Researcher: The target is the Apea-like HEPN domain-containing protein from Leuconostoc.

Target sequence: MTLQDKIDPFLKDMQSCIEKGQYYAALTVALTLPDICASLDKNSFGNPAGERYENWMNQYFIHQNNYDQSLNAKDFYKLRCAYIHAGTDNISKKNNSILSRVRFTYGSNAIHRVGIQYSTENIFVLYLPCFCQEMRNSVIDFIGDSNNNETILNNSDKITLLINTDKPFSL

Starting minibinder: MNIYVIVRDEPDQLILDVKFVEGDGVSYYTVYYDKKSGEAEIYTDYEDNPEYRRNIRNILFLLKYILSR

Computed backbone of the complex, before any changes:
Amino acid sequence: MTLQDKIDPFLKDMQSCIEKGQYYAALTVALTLPDICASLDKNSFGNPAGERYENWMNQYFIHQNNYDQSLNAKDFYKLRCAYIHAGTDNISKKNNSILSRVRFTYGSNAIHRVGIQYSTENIFVLYLPCFCQEMRNSVIDFIGDSNNNETILNNSDKITLLINTDKPFSL
Amino acid sequence: MNIYVIVRDEPDQLILDVKFVEGDGVSYYTVYYDKKSGEAEIYTDYEDNPEYRRNIRNILFLLKYILSR
């Protein structure tokens, strides 16, 4: 199985969730894809999970999708932790006028990459279907870069395989 | 495209300073929302921008979102 074959189930499920209006599940996949990809080469991306998430985001997502003046990689890691651990979108900090939260929207009004400063709050608004497309494109770029990387290819065997019992299988 | 909004909340009005960034292009709009009448005025030097109607539509939607918080 290629690296693409191993990651593609996550990408296809994310897209299917968007098409079916299962937006909370789509967001879950989108926020965890950097974890999955960066874990394949901890020497390059970092040993602490936060560091490797941020390094992967800086390399494949932030600049390519025009986030340089909006959200940094640490903001995305805080968002991932808030959402995955507690189902929340609050990413405020103790000091400085830093982003208070990220709001995801869906529906017919595609308001994407909007920063709002109101009183002491800084809110960044993302249109979830666009965010998922941006993440998919970044993951595809990562896969393309990785096709000749033996460390990543060997570590890709660690990616979870779901077994279809309607077909021949081994446990 | 990125949109950046600074909201200034005054006793009788909201003022939105809106910046649109698209590629190398930047355009600026200022919105004055009268809290008593519920009317909004939008000022810009970018009326001739081909994306003007889209930008106005986005501004009006963002104003509604901000007012509903």

Modeller: All structures here are computed, and their binding effects are predicted rather than measured.

Researcher: What does V7K/D9E do in the first round?

Modeller: The predicted effect is negative, so the start remains the incumbent. Binder Val7 paired backbones with target Gln117 and, like Asp9, lay against target Tyr118. Lys7 hydrogen-bonds to that tyrosine but loses the pairing, Glu9 has no stable partner, and the binder shifts.

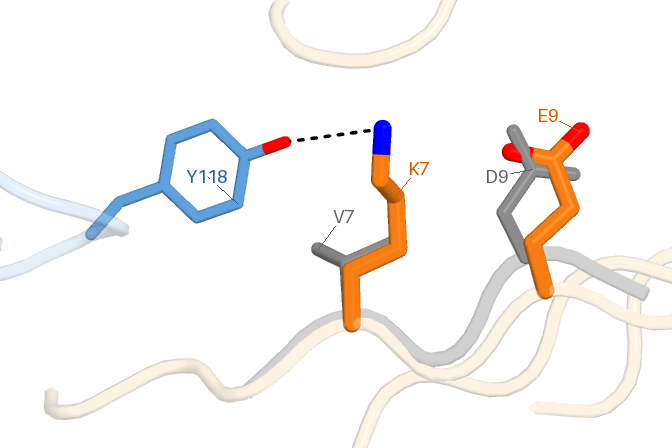
V7K/D9E near target Tyr118, with the old binder overlaid on the new pose, old side chains gray, new ones orange and target residues blue. Throughout, dashed lines are the polar contacts of just the one model drawn; the text goes by what most predictions agree on, which may be fewer bonds.

Researcher: And Y4F/R69Q?

Modeller: It outperforms in silico and is carried forward. Without its hydroxyl, binder residue 4 rests against target Ser70 instead of hydrogen-bonding to it. Binder residue 69 gives up target Tyr118 and a salt bridge to Glu121. These changes do not readily explain the gain.

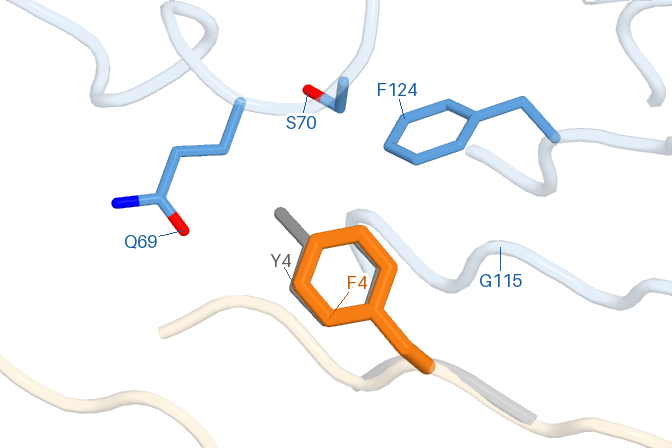
Y4F among target Gln69, Ser70, Gly115 and Phe124.

Researcher: What about G23D/N55L?

Modeller: It is far superior by the score and becomes the incumbent. Neither position had a stable contact, and Asp23 and Leu55 only graze target Asn66 and Ile111, respectively. Binder Asn58 gains a backbone hydrogen bond to target Asn109, so the helix may settle differently, but neither mutation can be credited alone.

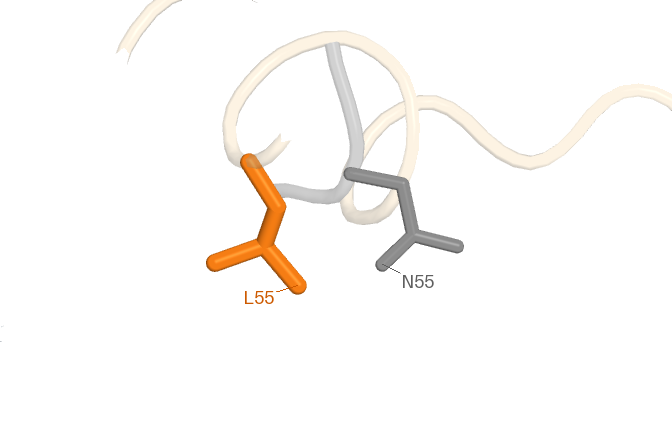
N55L, with no target residue near enough to draw.

Researcher: How does V5W/D9V fare?

Modeller: It is predicted to bind far more weakly. Trp5 retains valine's backbone bonds to target Gly115 and Gln117, while Val9 loses aspartate's hydrogen bond to target Tyr118. That loss, tryptophan's bulk, or both could be responsible.

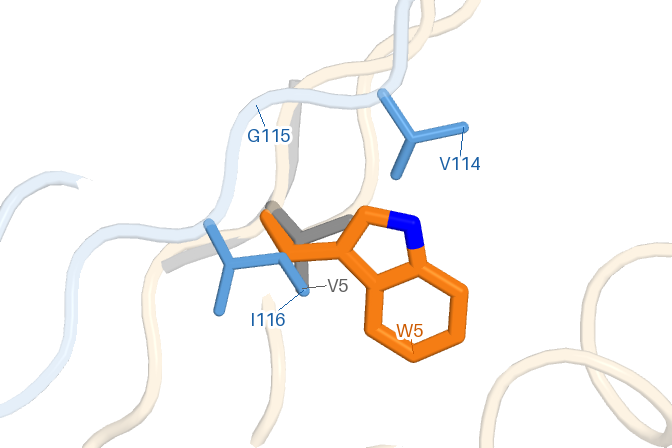
V5W beside target Val114, Gly115 and Ile116.

Researcher: And E41S?

Modeller: The prediction is essentially unchanged, so the incumbent stays. Neither side chain at this position in the binder's fourth strand steadily engages the target.

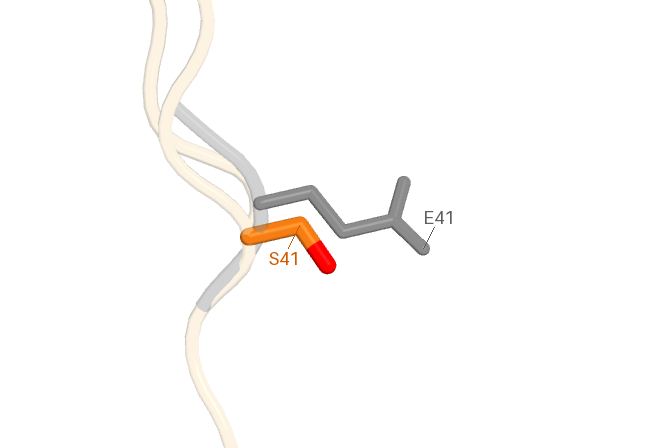
E41S, with no target residue within drawing range.

Researcher: What happens with I3S/L55F?

Modeller: It underperforms badly in silico. Binder Ile3 paired backbones with target Arg113 and Gly115 and leaned on Val114. Ser3 merely rests against Gly115, Phe55 reaches Val114, and the pose moves. Small, polar serine may support the strand poorly, though the larger Phe55 could also displace it.

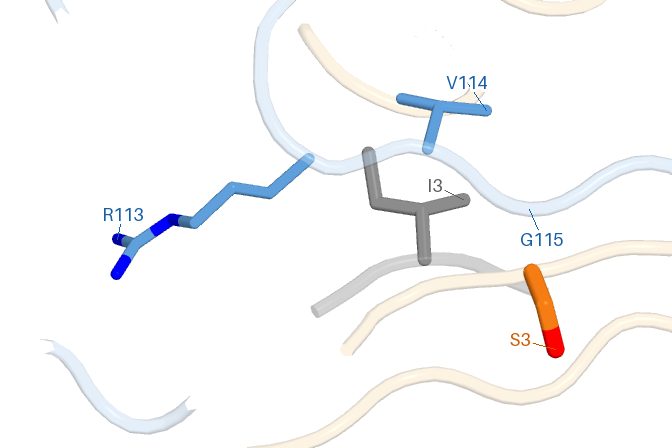
I3S beside target Arg113, Val114 and Gly115.

Researcher: And V21I/I59F?

Modeller: That is expected to be a weaker binder. Binder residue 21 loses a faint contact with target Gln69. In the helix, residue 59 moves from target Ile111 to Val114 and Ile116, while binder Val5 loses Ile116, suggesting that the ring competes for space.

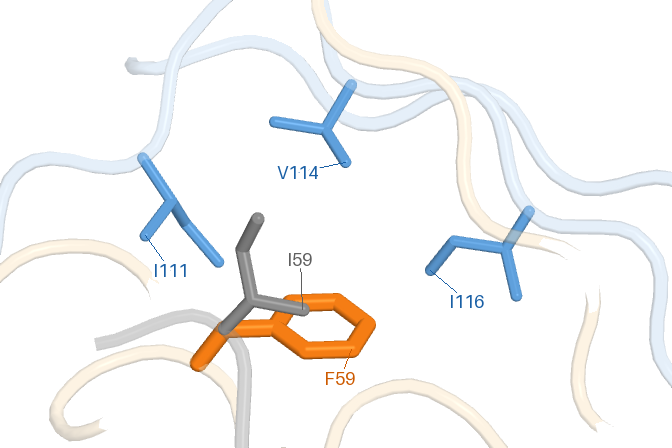
I59F among target Ile111, Val114 and Ile116.

Researcher: What does F61R do?

Modeller: It is about level by the score and is not kept. Phenylalanine and arginine both just brush target Asn109, which may explain the tolerance.

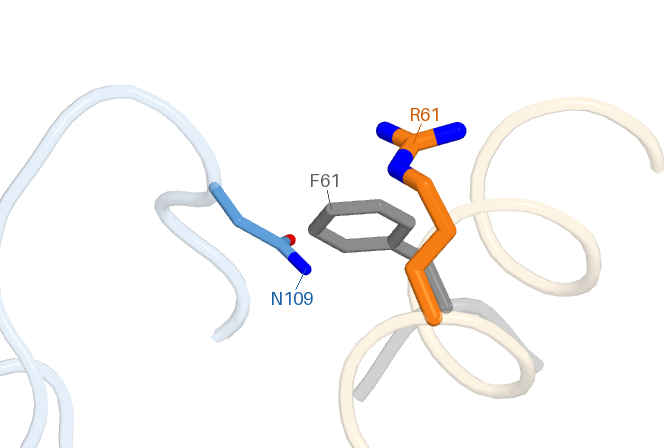
F61R near target Asn109.

Researcher: And the combination N58Y/F61R?

Modeller: The predicted effect is again neutral, leaving the incumbent in place. Tyr58 still lies against target Asn109 and Ile111, though without Asn58's backbone hydrogen bond, and Arg61 has no lasting contact. That bond appears dispensable here.

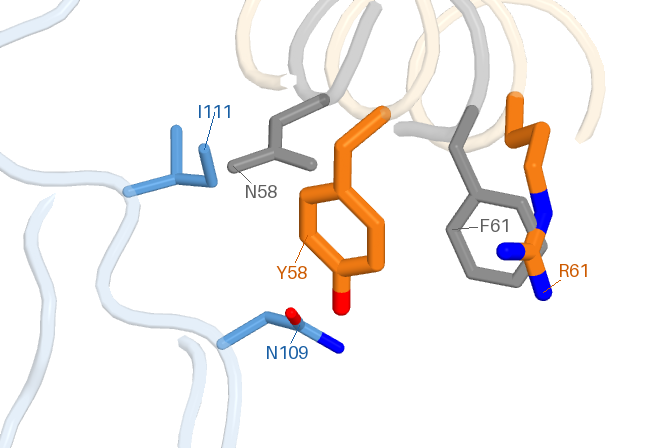
N58Y/F61R beside target Asn109 and Ile111.

Researcher: How about L62V?

Modeller: It is predicted to bind more tightly and becomes the incumbent. Leucine at this helix position met target Val125, whereas valine nestles among Thr105, Ile111 and Val125. The shorter hydrophobic side chain probably lets the helix fit this patch more snugly.

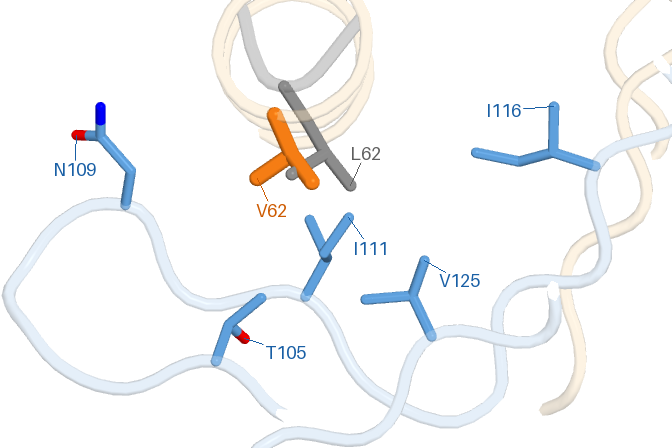
L62V among target Thr105, Asn109, Ile111, Ile116 and Val125.

Researcher: What comes of M1E/I59G?

Modeller: The predicted effect is strongly negative. Binder residue 1 keeps its backbone bond to target Arg113, but Gly59 loses nearly all of isoleucine's contact with target Ile111 and Val114. Glycine also tends to destabilize helices, making it the likelier cause, although this round does not isolate it.

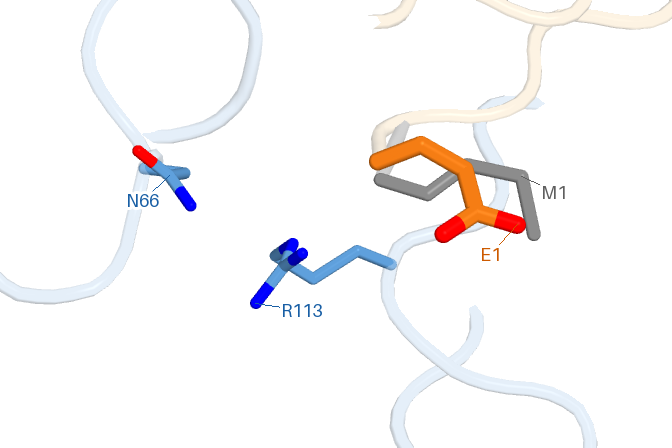
M1E near target Asn66 and Arg113.

Researcher: And F61N/V62I?

Modeller: It is inferior by the score. In the incumbent, Phe61 sits against target Asn109, which Asn61 hardly reaches. Ile62 keeps target Ile111 and Val125 but trades Thr105 for Asn109. A preference for small size at 62 would fit the leucine result too, though F61N may contribute.

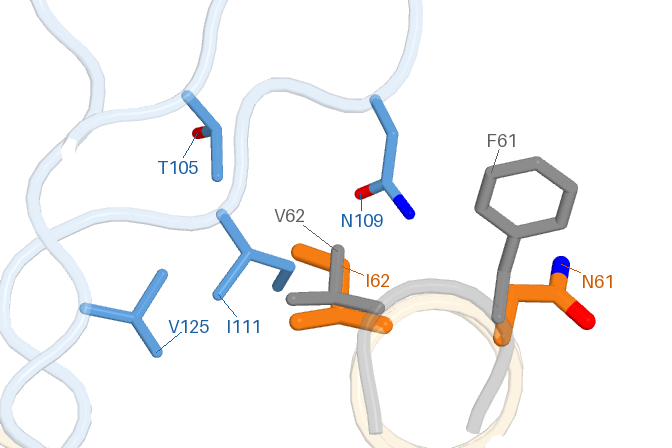
F61N/V62I beside target Thr105, Asn109, Ile111 and Val125.

Researcher: What about N2R/N58G?

Modeller: A much weaker binder is expected. Binder Asn2 hydrogen-bonded to target Ser70 and the Asn66 backbone, while Arg2 only skims them. Gly58 loses asparagine's bond to the backbone of target Ala110. Strand and helix both lose polar contacts, so either could matter.

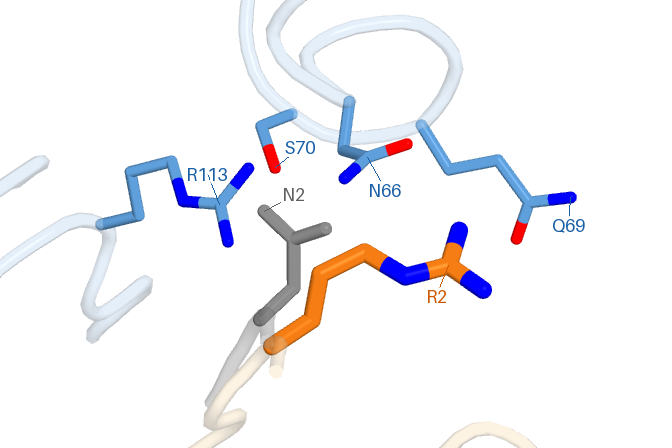
N2R among target Asn66, Gln69, Ser70 and Arg113.

Researcher: And N2H alone?

Modeller: It underperforms in silico. Histidine preserves the bond to target Asn66 but loses the one to Ser70, along with the Arg113 contact. Asparagine's compact amide seems better shaped to bridge this loop.

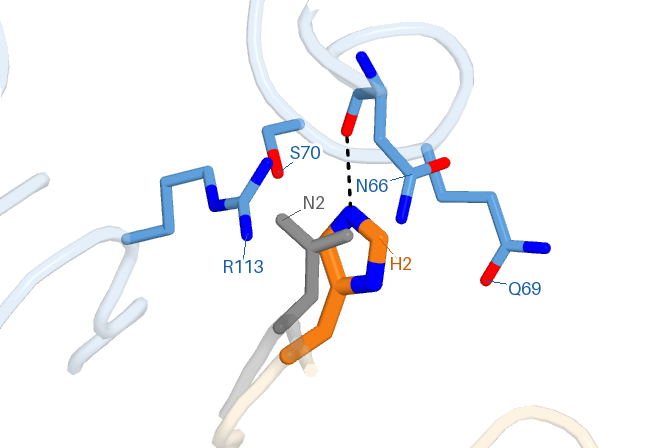
N2H among target Asn66, Gln69, Ser70 and Arg113.

Researcher: How does V7W fare?

Modeller: It is predicted to bind much more weakly. Trp7 still meets target Tyr118 but loses valine's backbone pairing with Gln117, and binder Asp9 loses its hold on Tyr118. The bulky ring plausibly pries this end of the strand away.

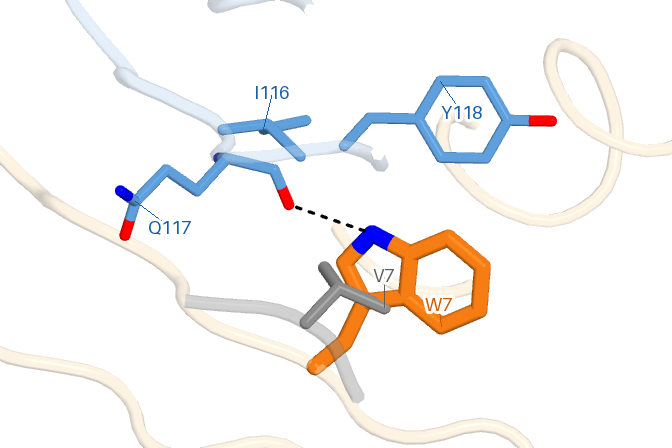
V7W beside target Ile116, Gln117 and Tyr118.

Researcher: And N58K?

Modeller: It performs about equally in silico and is not adopted. Lysine stays against target Asn109 and hydrogen-bonds to the backbone of Ser108 instead of Ala110, apparently an even trade.

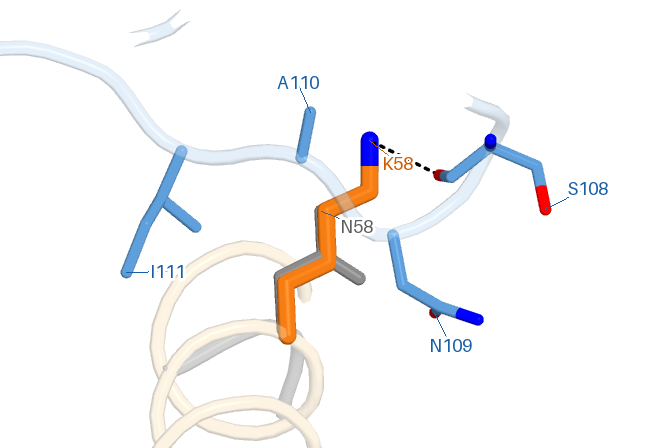
N58K beside target Ser108, Asn109, Ala110 and Ile111.

Researcher: Which design ranks highest overall?

Modeller: The one carrying Y4F/G23D/N55L/L62V/R69Q, which is predicted to bind far more tightly than the start.

Its sequence: MNIFVIVRDEPDQLILDVKFVEDDGVSYYTVYYDKKSGEAEIYTDYEDNPEYRRLIRNILFVLKYILSQ

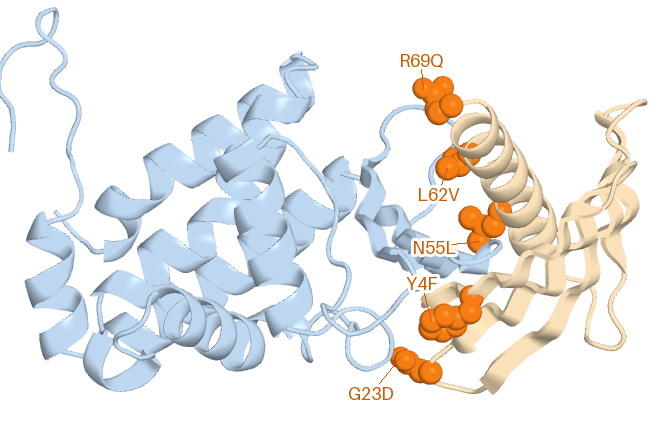
The final complex, with the target pale blue, the binder pale orange and side chains differing from the start as orange spheres.

Researcher: What does this target want from a binder?

Modeller: The predictions favor a strand pairing with the backbone of target Arg113, Gly115 and Gln117. Its beta-branched hydrophobic residues, Ile3, Val5 and Val7, cover target Val114, Ile116 and Tyr118. Short polar side chains secure the ends: binder Asn2 at target Asn66 and Ser70, and binder Asp9 at target Tyr118.

On the helix, they favor binder Ile59 and compact Val62 against the hydrophobic patch around target Ile111, while binder positions 41, 58 and 61 tolerate some variation. They disfavor tryptophan at 7 and histidine at 2. With less certainty, because the mutations came in pairs, they also argue against large aromatics at 5 or 59, serine at 3, lysine at 7, arginine at 2, replacing Asp9, and glycine at 58 or 59.